A lysine stood on one strand of the target, beside a hydrophobic surface formed by neighboring helices and strands. The target was a nonstructural protein from Dulem virus 197, possibly a single domain of it, and the binder was a nanobody of 124 residues. All structures and outcomes described here came from computation, and none was measured experimentally.

Target sequence: MTIFAIYDLKAKKFVSYYVVDNTADFIRSIVSLVNSGKEENNLVKYSDEFELYKIGVIDSIDGSISALHELVGLLSDFRGAVAHV

Starting nanobody: QVQLQESGGGLVQAGGSLRLSCAASGRSLSIYSAGWFRQAPGKEREFVATVAKDSDNPVYADFVKGRFTLSRDNAKNMVYLQMNSLKPEDTAVYYCGATLFRNAVRDPEDMLYWGQGTQVTVSS

Backbone model:
């Protein structure tokens, strides 16, 4: 399992944490949120002020947690990532 | 979603060269970090070379650095892998991958979209 977190650049702290078993499904949910137009959500309204990080991995056999500090990108990086043809 | 199709695989003698191509469709490749992974029979898919969406400097696995060159052509919506000095241990199915991660990824879990793969066989 993978641990993601959202960093608030203005507040200079992590504000949300997610433990996920499928990275692609999680990223699709973030893309959907950012492109939702739901401006009452600060992550949508201020998407250029929040970063997404991969901060750990959980071993599914022994439950150990390995720490990471890997920038995925700004939430605004996901704007316009919906499919078009 | 972005769709990826590899080509250019085949049978080659040791010491030879191949150029793999990956054609992207449905989305512009410019919004993705992209690259190549490979899988030999009975083994896990392993990192070969990737490049971040905003960079022209790929990262390479230690075993292929110096022999392989990743390039991308956003105007043609293509990613390439030039493979030189091929060895029998390079025999694998080669997969093109793409991700919305900003940085060049090394973990196959972080690649969000995959092609179907192209077989590369290097004979001695």
């Amino acid at each position: 399992m993978t641990i993601f977190a959202i960093y608030d650049l203005k507040a200079k702290k992590f504000v949300s944490y997610y433990v996920v078993d499928n990275t692609a499904d999680f990223i699709r949910s973030i893309v959907s949120l950012v492109n939702s137009g739901k401006e009452e959500n600060n992550l949508v309204k201020y998407s250029d002020e929040f970063e997404l990080y991969k901060i750990g991995v959980i071993d599914s056999i022994d439950g150990s947690i390995s720490a990471l500090h890997e920038l995925v990108g700004l939430l605004s990086d996901f704007r316009g990532a919906v499919a078009h043809v | 979603q972005v769709q990826l199709q590899e080509s250019g695989g085949g049978l080659v003698q040791a010491g030879g060269s191949l150029r793999l191509s990956c054609a992207a469709s449905g989305r512009s490749l410019s919004i993705y970090s992209a690259g190549w992974f490979r899988q030999a029979p009975g083994k896990e898919r392993e990192f070969v070379a990737t490049v971040a969406k905003d960079s022209d400097n790929p990262v390479y696995a230690d075993f292929v650095k110096g022999r392989f060159t990743l390039s991308r052509d956003n105007a043609k919506n293509m990613v390439y892998l030039q493979m030189n000095s091929l060895k029998p241990e390079d025999t694998a199915v080669y997969y093109c991958g793409a991700t919305l991660f900003r940085n060049a990824v090394r973990d196959p879990e972080d690649m969000l979209y995959w092609g179907q793969g192209t077989q590369v066989t290097v004979s001695s």

Numbering runs sequentially along each chain rather than by an antibody scheme. At the start, the binder's D107 and D110 formed salt bridges with that lysine, K54. Also in CDR3, L100, F101 and L112 covered a largely nonpolar surface that included the target's T23, I27, V72 and F78, while R102 paired with the target's D77. From CDR1, R27 reached the target's C-terminal stretch. Each variant was built on the current lead and compared with it.

## Variant 1: position 31

Changing I to F at position 31 left the score essentially unchanged. This CDR1 isoleucine had only grazed the target's A81, and the phenylalanine found no lasting partner, so little was lost or gained. The starting design remained the current lead.

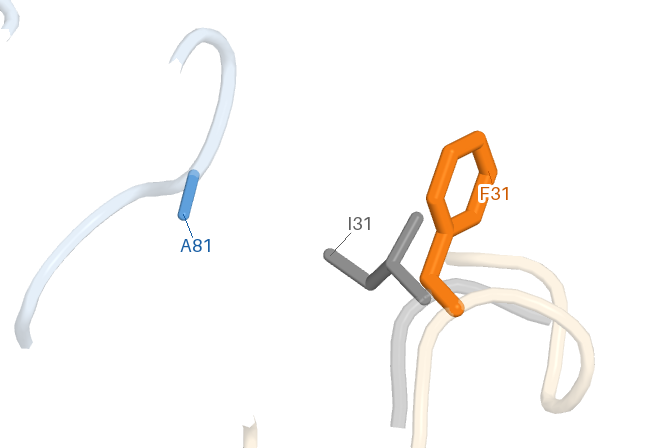
I to F at position 31 near the target's A81, with the old side chain in gray, the new one in orange and target residues in blue. The close-ups each come from a single predicted structure, whose polar contacts are dashed; the text follows the consensus of the predictions, so the two can differ.

## Variant 2: positions 107 and 109

D to F at position 107, together with E to D at position 109, was strongly disfavored by the calculation. No reliable binding mode emerged. In CDR3, D107 had paired with the target's K54, and E109 had hydrogen-bonded to the target's T23. Disturbing both polar anchors at once may have been too much, and the pair was dropped.

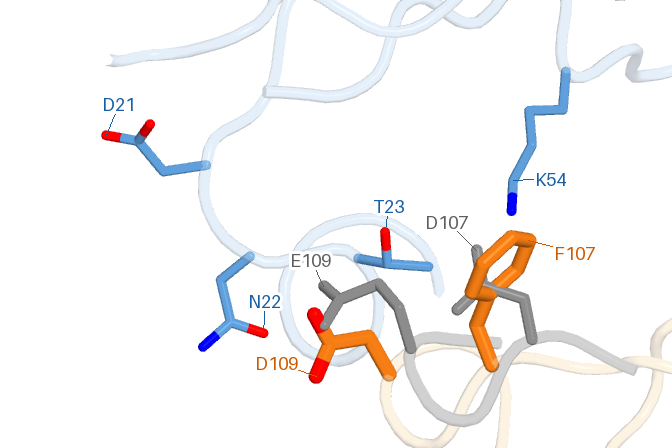
D to F at position 107 and E to D at position 109, with the target's D21, N22, T23 and K54.

## Variant 3: positions 26, 52, 107 and 112

This variant combined G to D at position 26, A to G at position 52, D to F at position 107 and L to M at position 112. The modelled interface improved, and all four entered the current lead.

The binder's M112 kept the leucine's contact with the target's A24 and I27, left T23, and added a backbone hydrogen bond to R28. A flexible methionine may fit this helix well. F107 gave up the salt bridge to the target's K54, but the binder's E109 took it over, releasing its hydrogen bonds to T23. D26, G52 and F107 made no stable contact, and no single substitution could be credited.

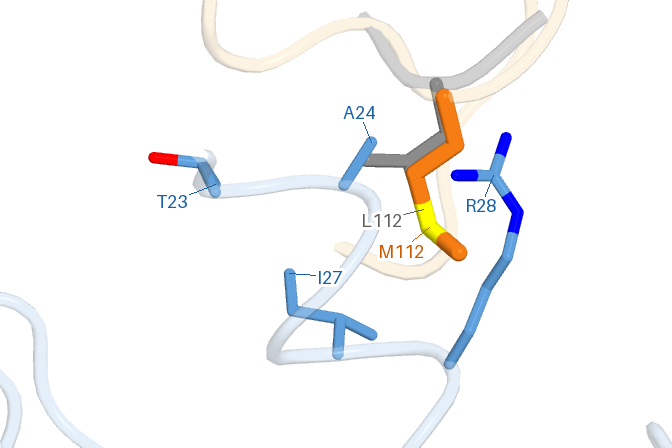
L to M at position 112, with the target's T23, A24, I27 and R28.

## Variant 4: positions 101 and 113

With F to I at position 101 and Y to A at position 113, the design was far inferior by the score. The complex could not be modelled with confidence. The binder's F101 had rested on the target's T23, I27 and V72, whereas Y113 only brushed R28. Losing the broad ring therefore seemed the likelier cause, and neither change was kept.

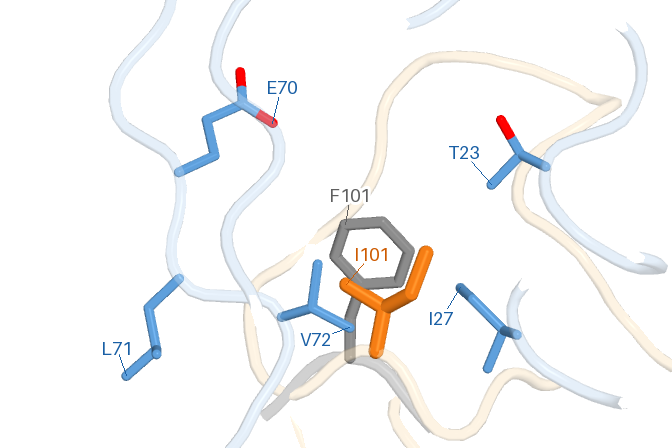
F to I at position 101, with the target's T23, I27, E70, L71 and V72.

## Variant 5: positions 31 and 56

I to F at position 31 and D to N at position 56 were together predicted to strengthen binding. Both were carried forward.

The binder's I31 had by then settled against the target's A81, while F31 lay against H84 instead. The neighboring Y32 also engaged that histidine, through both side-chain contact and a hydrogen bond to its backbone, and the binder's R27 bonded to the backbone of A83. Aromatic rings are natural partners for histidine, which may explain the gain despite some lost CDR3 packing. Position 56 in CDR2 stayed off the interface. Since F31 alone had been neutral earlier, its value may have depended on the other substitutions.

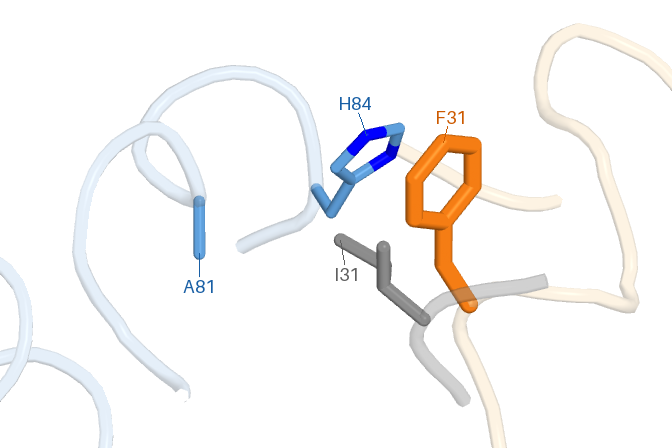
I to F at position 31, with the target's A81 and H84.

## Variant 6: positions 31, 32, 107 and 110

The substitutions were F to L at position 31, Y to N at position 32, F to W at position 107 and D to E at position 110. They were predicted to be very harmful and were discarded. No dependable arrangement was found. The set removed the rings beside the target's H84, enlarged F107, which now lay on the target's E70, and lengthened the acid paired with K54. Any of these could have contributed.

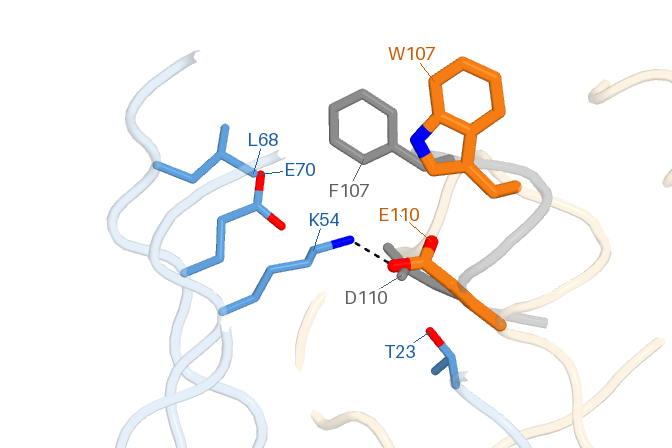
D to E at position 110 and F to W at position 107, with the target's T23, K54, L68 and E70.

## Variant 7: positions 27 and 101

After R to L at position 27 and F to W at position 101, the modelled interface deteriorated sharply. The binder's placement became uncertain. Leucine cannot donate a side-chain hydrogen bond like that from the binder's R27 to the target's A83, and tryptophan may have been too bulky between the target's I27 and V72. The current lead stood.

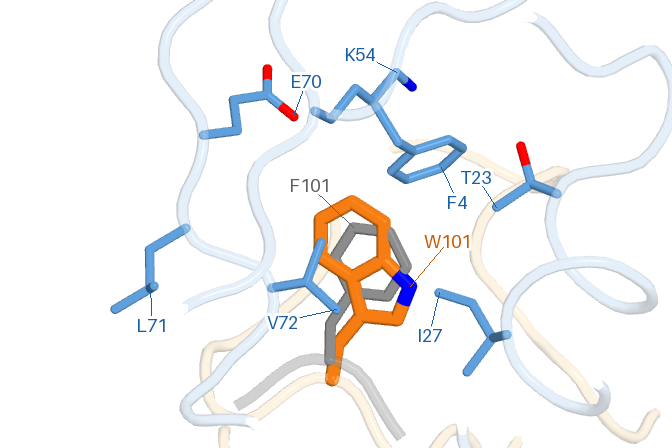
F to W at position 101, with target residues including F4, T23, I27 and V72.

## Variant 8: position 100

L to F at position 100 was predicted to weaken binding greatly. The CDR3 leucine had touched the target's I27, and the phenylalanine reached V31, F78, A81 and V85 as well, while the binder's Y113 lost its contact with V85. These contacts did not explain so large a decline, but they showed that touching more of the target need not help. Leucine stayed.

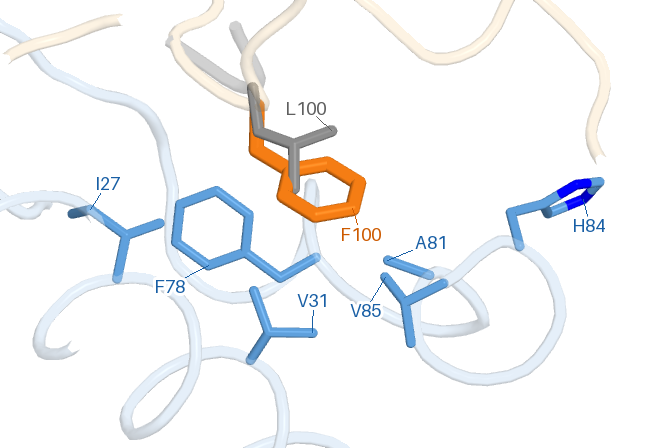
L to F at position 100, with the target's I27, V31, F78, A81, H84 and V85.

## Variant 9: position 107

F to Q at position 107 was predicted to be harmless, though no improvement. The ring had leaned on the target's E70, whereas glutamine merely skimmed K54. That packing apparently mattered little, and the current lead kept its phenylalanine.

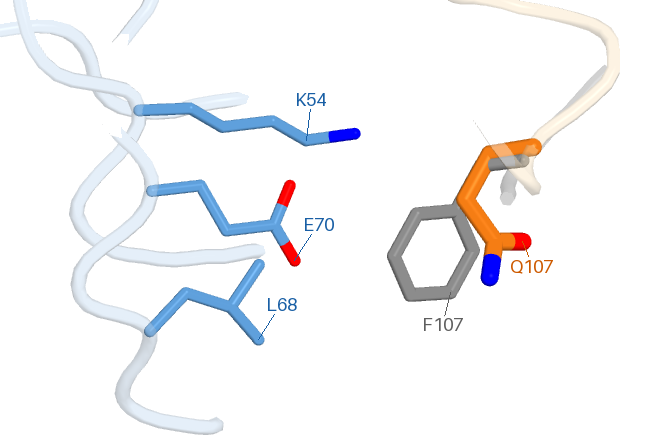
F to Q at position 107, with the target's K54, L68 and E70.

## Variant 10: position 113

The calculation was indifferent to Y to Q at position 113. Tyrosine had bonded to the backbone of the target's H84 and rested on V85, while glutamine hardly reached R28. New contacts from the binder's L100 to F78 and from M112 to R28 may have compensated. The substitution was not adopted.

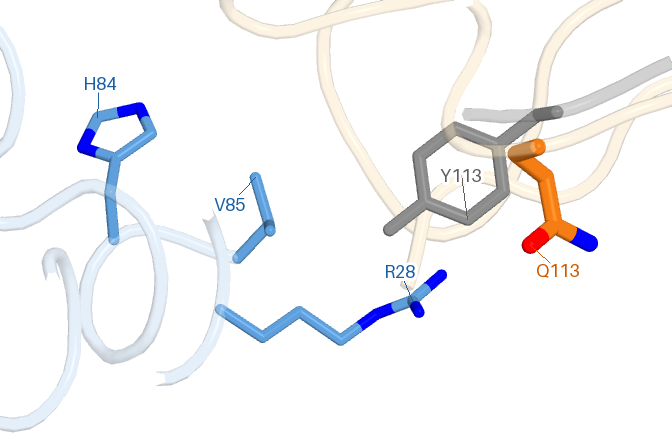
Y to Q at position 113, with the target's R28, H84 and V85.

## Variant 11: positions 32, 103, 107 and 110

Y to L at position 32, N to D at position 103, F to P at position 107 and D to P at position 110 were heavily disfavored as a set. No credible complex was obtained, and none was retained. The binder lost the tyrosine facing the target's H84 and the aspartate paired with K54, and the prolines may also have distorted CDR3. N103 had only lightly touched the target's L71.

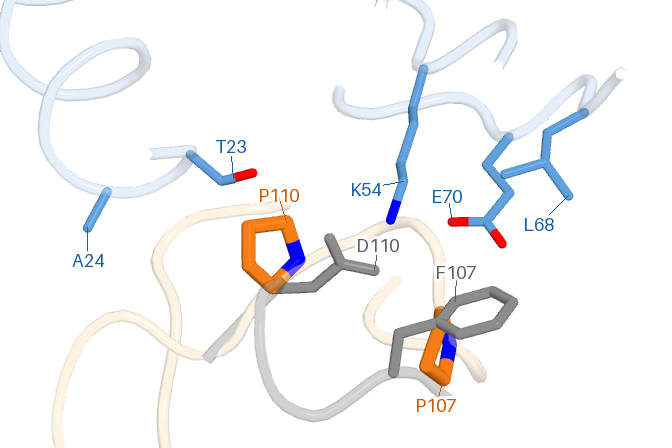
D to P at position 110 and F to P at position 107, laid onto the current lead's pose, with the target's T23, A24, K54, L68 and E70.

## Variant 12: positions 100 and 107

Combining L to Q at position 100 with F to S at position 107 gave a design much inferior by the score. The binder shifted: Q100 met the target's F78 instead of I27, S107 left E70, and F31 and Y32 came away from H84. Since position 107 had tolerated a polar residue, placing an amide on the greasy surface at position 100 was the stronger suspect. Neither was kept.

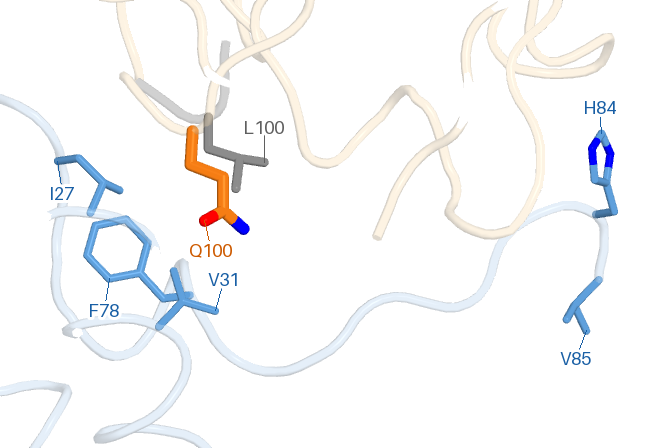
L to Q at position 100, with the target's I27, V31, F78, H84 and V85.

## Variant 13: position 31

F to L at position 31 was predicted to weaken binding. Leucine did not hold the phenylalanine's contact with the target's H84, and the binder's R27 and Y32 lost their hydrogen bonds to the target backbone. This suggested that the ring helped seat its CDR1 neighbors, and it stayed in the current lead.

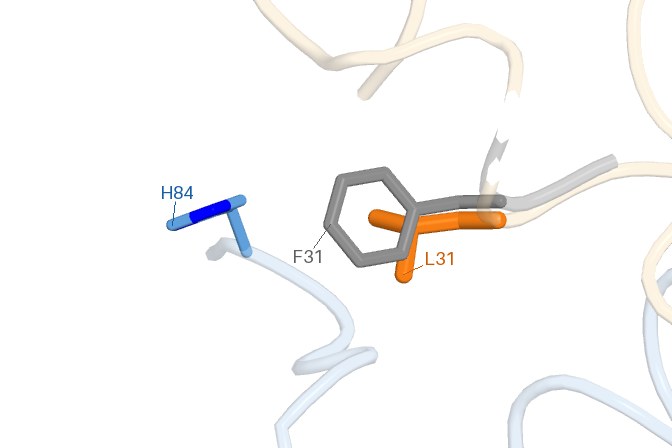
F to L at position 31, with the target's H84.

## Variant 14: position 101

With F to Y at position 101 alone, the modelled interface deteriorated severely. One added hydroxyl left the binder without a trustworthy placement. The phenylalanine's site among the target's T23, I27 and V72 probably offered neither room nor a partner for that polar group. F101 remained.

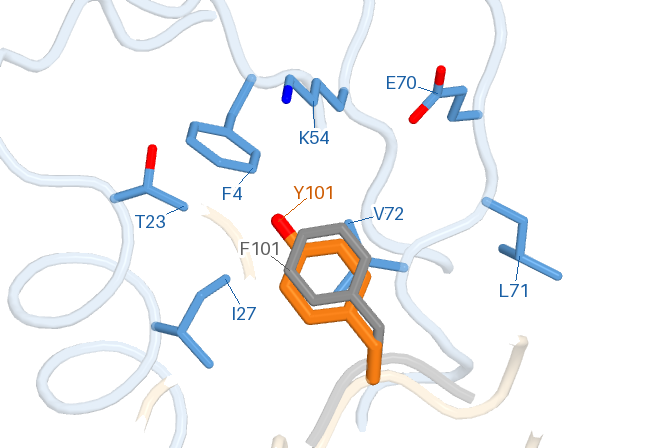
F to Y at position 101, with target residues including F4, T23, I27 and V72.

## Variant 15: positions 100 and 103

L to P at position 100, paired with N to G at position 103, was predicted to be markedly harmful. P100 still touched the target's I27 and added F78, while G103 grazed V72 rather than L71. However, the binder moved, and its F31 and Y32 slid from H84 toward G80 and A81. Proline and glycine both alter backbone preferences, so a reshaped CDR3 was a plausible cause. The pair was set aside.

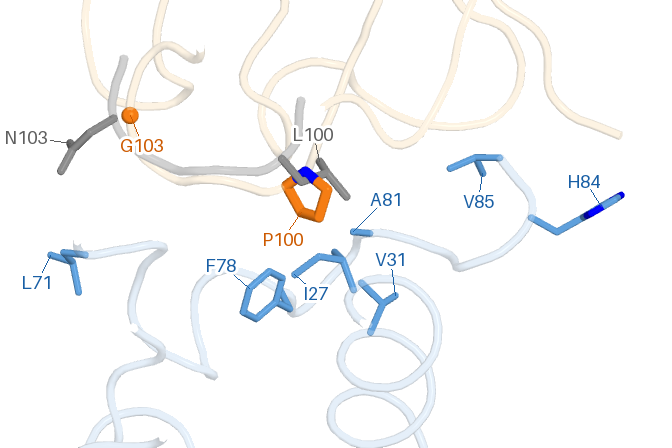
L to P at position 100 and N to G at position 103, with target residues including I27, L71, F78 and H84.

## Variant 16: positions 32, 101, 107 and 112

This variant carried Y to L at position 32, F to Y at position 101, F to P at position 107 and M to L at position 112. The calculation strongly disfavored it. No convincing binding mode appeared, as with Y101 alone, so little could be learned about changing the residues facing the target's H84, E70 and A24. The current lead was unchanged.

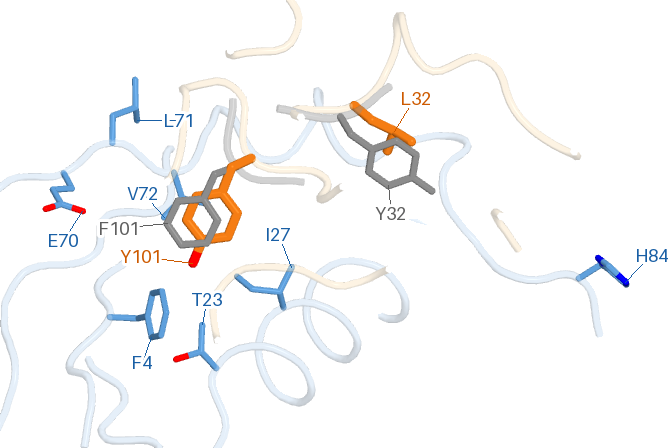
F to Y at position 101 and Y to L at position 32, with target residues including T23, I27, V72 and H84.

## Variant 17: position 109

E to D at position 109 was superior by the score and became the current lead. The shorter acid gave up the salt bridge to the target's K54 and only brushed T23, while the binder's F101 gained contact with E70 and F107 with L68. With D110 still paired to the lysine, shortening this side chain may have let CDR3 settle closer. The same substitution had been strongly disfavored alongside F107 in the starting design, so context evidently mattered.

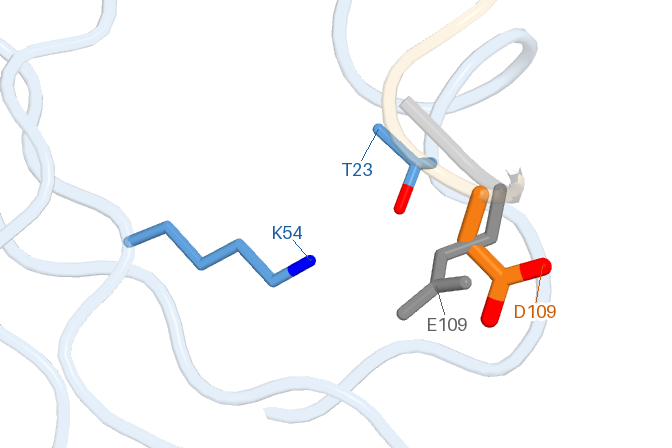
E to D at position 109, with the target's T23 and K54.

## Variant 18: positions 32, 101, 103 and 105

Y to D at position 32, F to M at position 101, N to Y at position 103 and V to I at position 105 were predicted to weaken binding substantially. Y103 gained packing on the target's L71 and V72 and a backbone hydrogen bond. Yet M101 kept only I27 and V72, D32 left H84, and I105 lost a faint contact with E70. The binder shifted and F31 also left H84, losses that probably outweighed the gains. None was adopted.

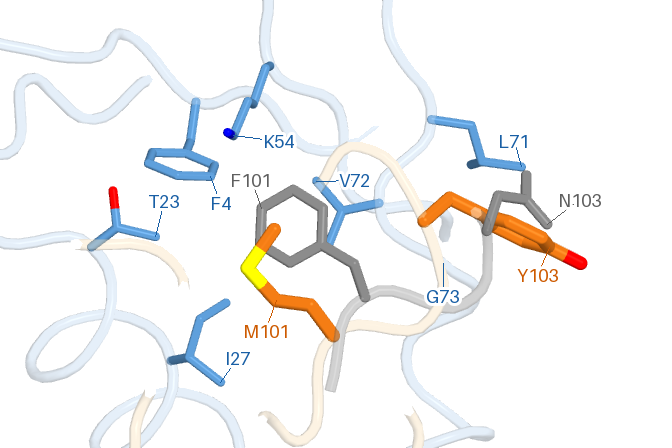
F to M at position 101 and N to Y at position 103, with target residues including T23, I27, L71 and V72.

## What the predictions favor

The best design was variant 17, far superior to the start by the score and with a confidently modelled interface. It carried D26, F31, G52, N56, F107, D109 and M112.

Final nanobody: QVQLQESGGGLVQAGGSLRLSCAASDRSLSFYSAGWFRQAPGKEREFVATVGKDSNNPVYADFVKGRFTLSRDNAKNMVYLQMNSLKPEDTAVYYCGATLFRNAVRFPDDMMYWGQGTQVTVSS

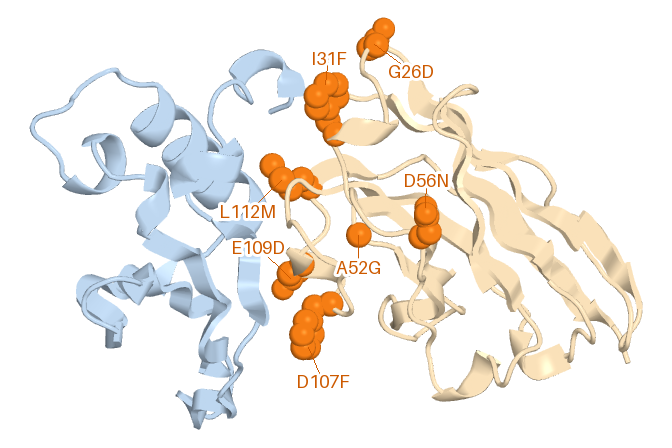
The final complex, with the target in pale blue, the binder in pale orange and side chains that differ from the start as orange spheres.

The predictions favored a closely fitted hydrophobic center in CDR3: phenylalanine at position 101 against the target's T23, I27 and V72, and leucine at position 100 against I27. Every variant altering either was strongly disfavored, including the single changes to Y101 and F100. The binder's M112 extended this surface over A24, though its contribution was never isolated.

In CDR1, the calculation favored aromatic rings at positions 31 and 32 around the target's H84, with R27 bonding to the nearby backbone. Only position 31 was tested alone. The binder's R102 and D110 supplied complementary charges for the target's D77 and K54, while position 109 did better with the shorter acid. Positions 107 and 113 each tolerated glutamine.

The predictions argued against extra bulk or polarity at the hydrophobic center, against changes that pulled CDR1 off the target's H84, and, less certainly, against prolines in CDR3.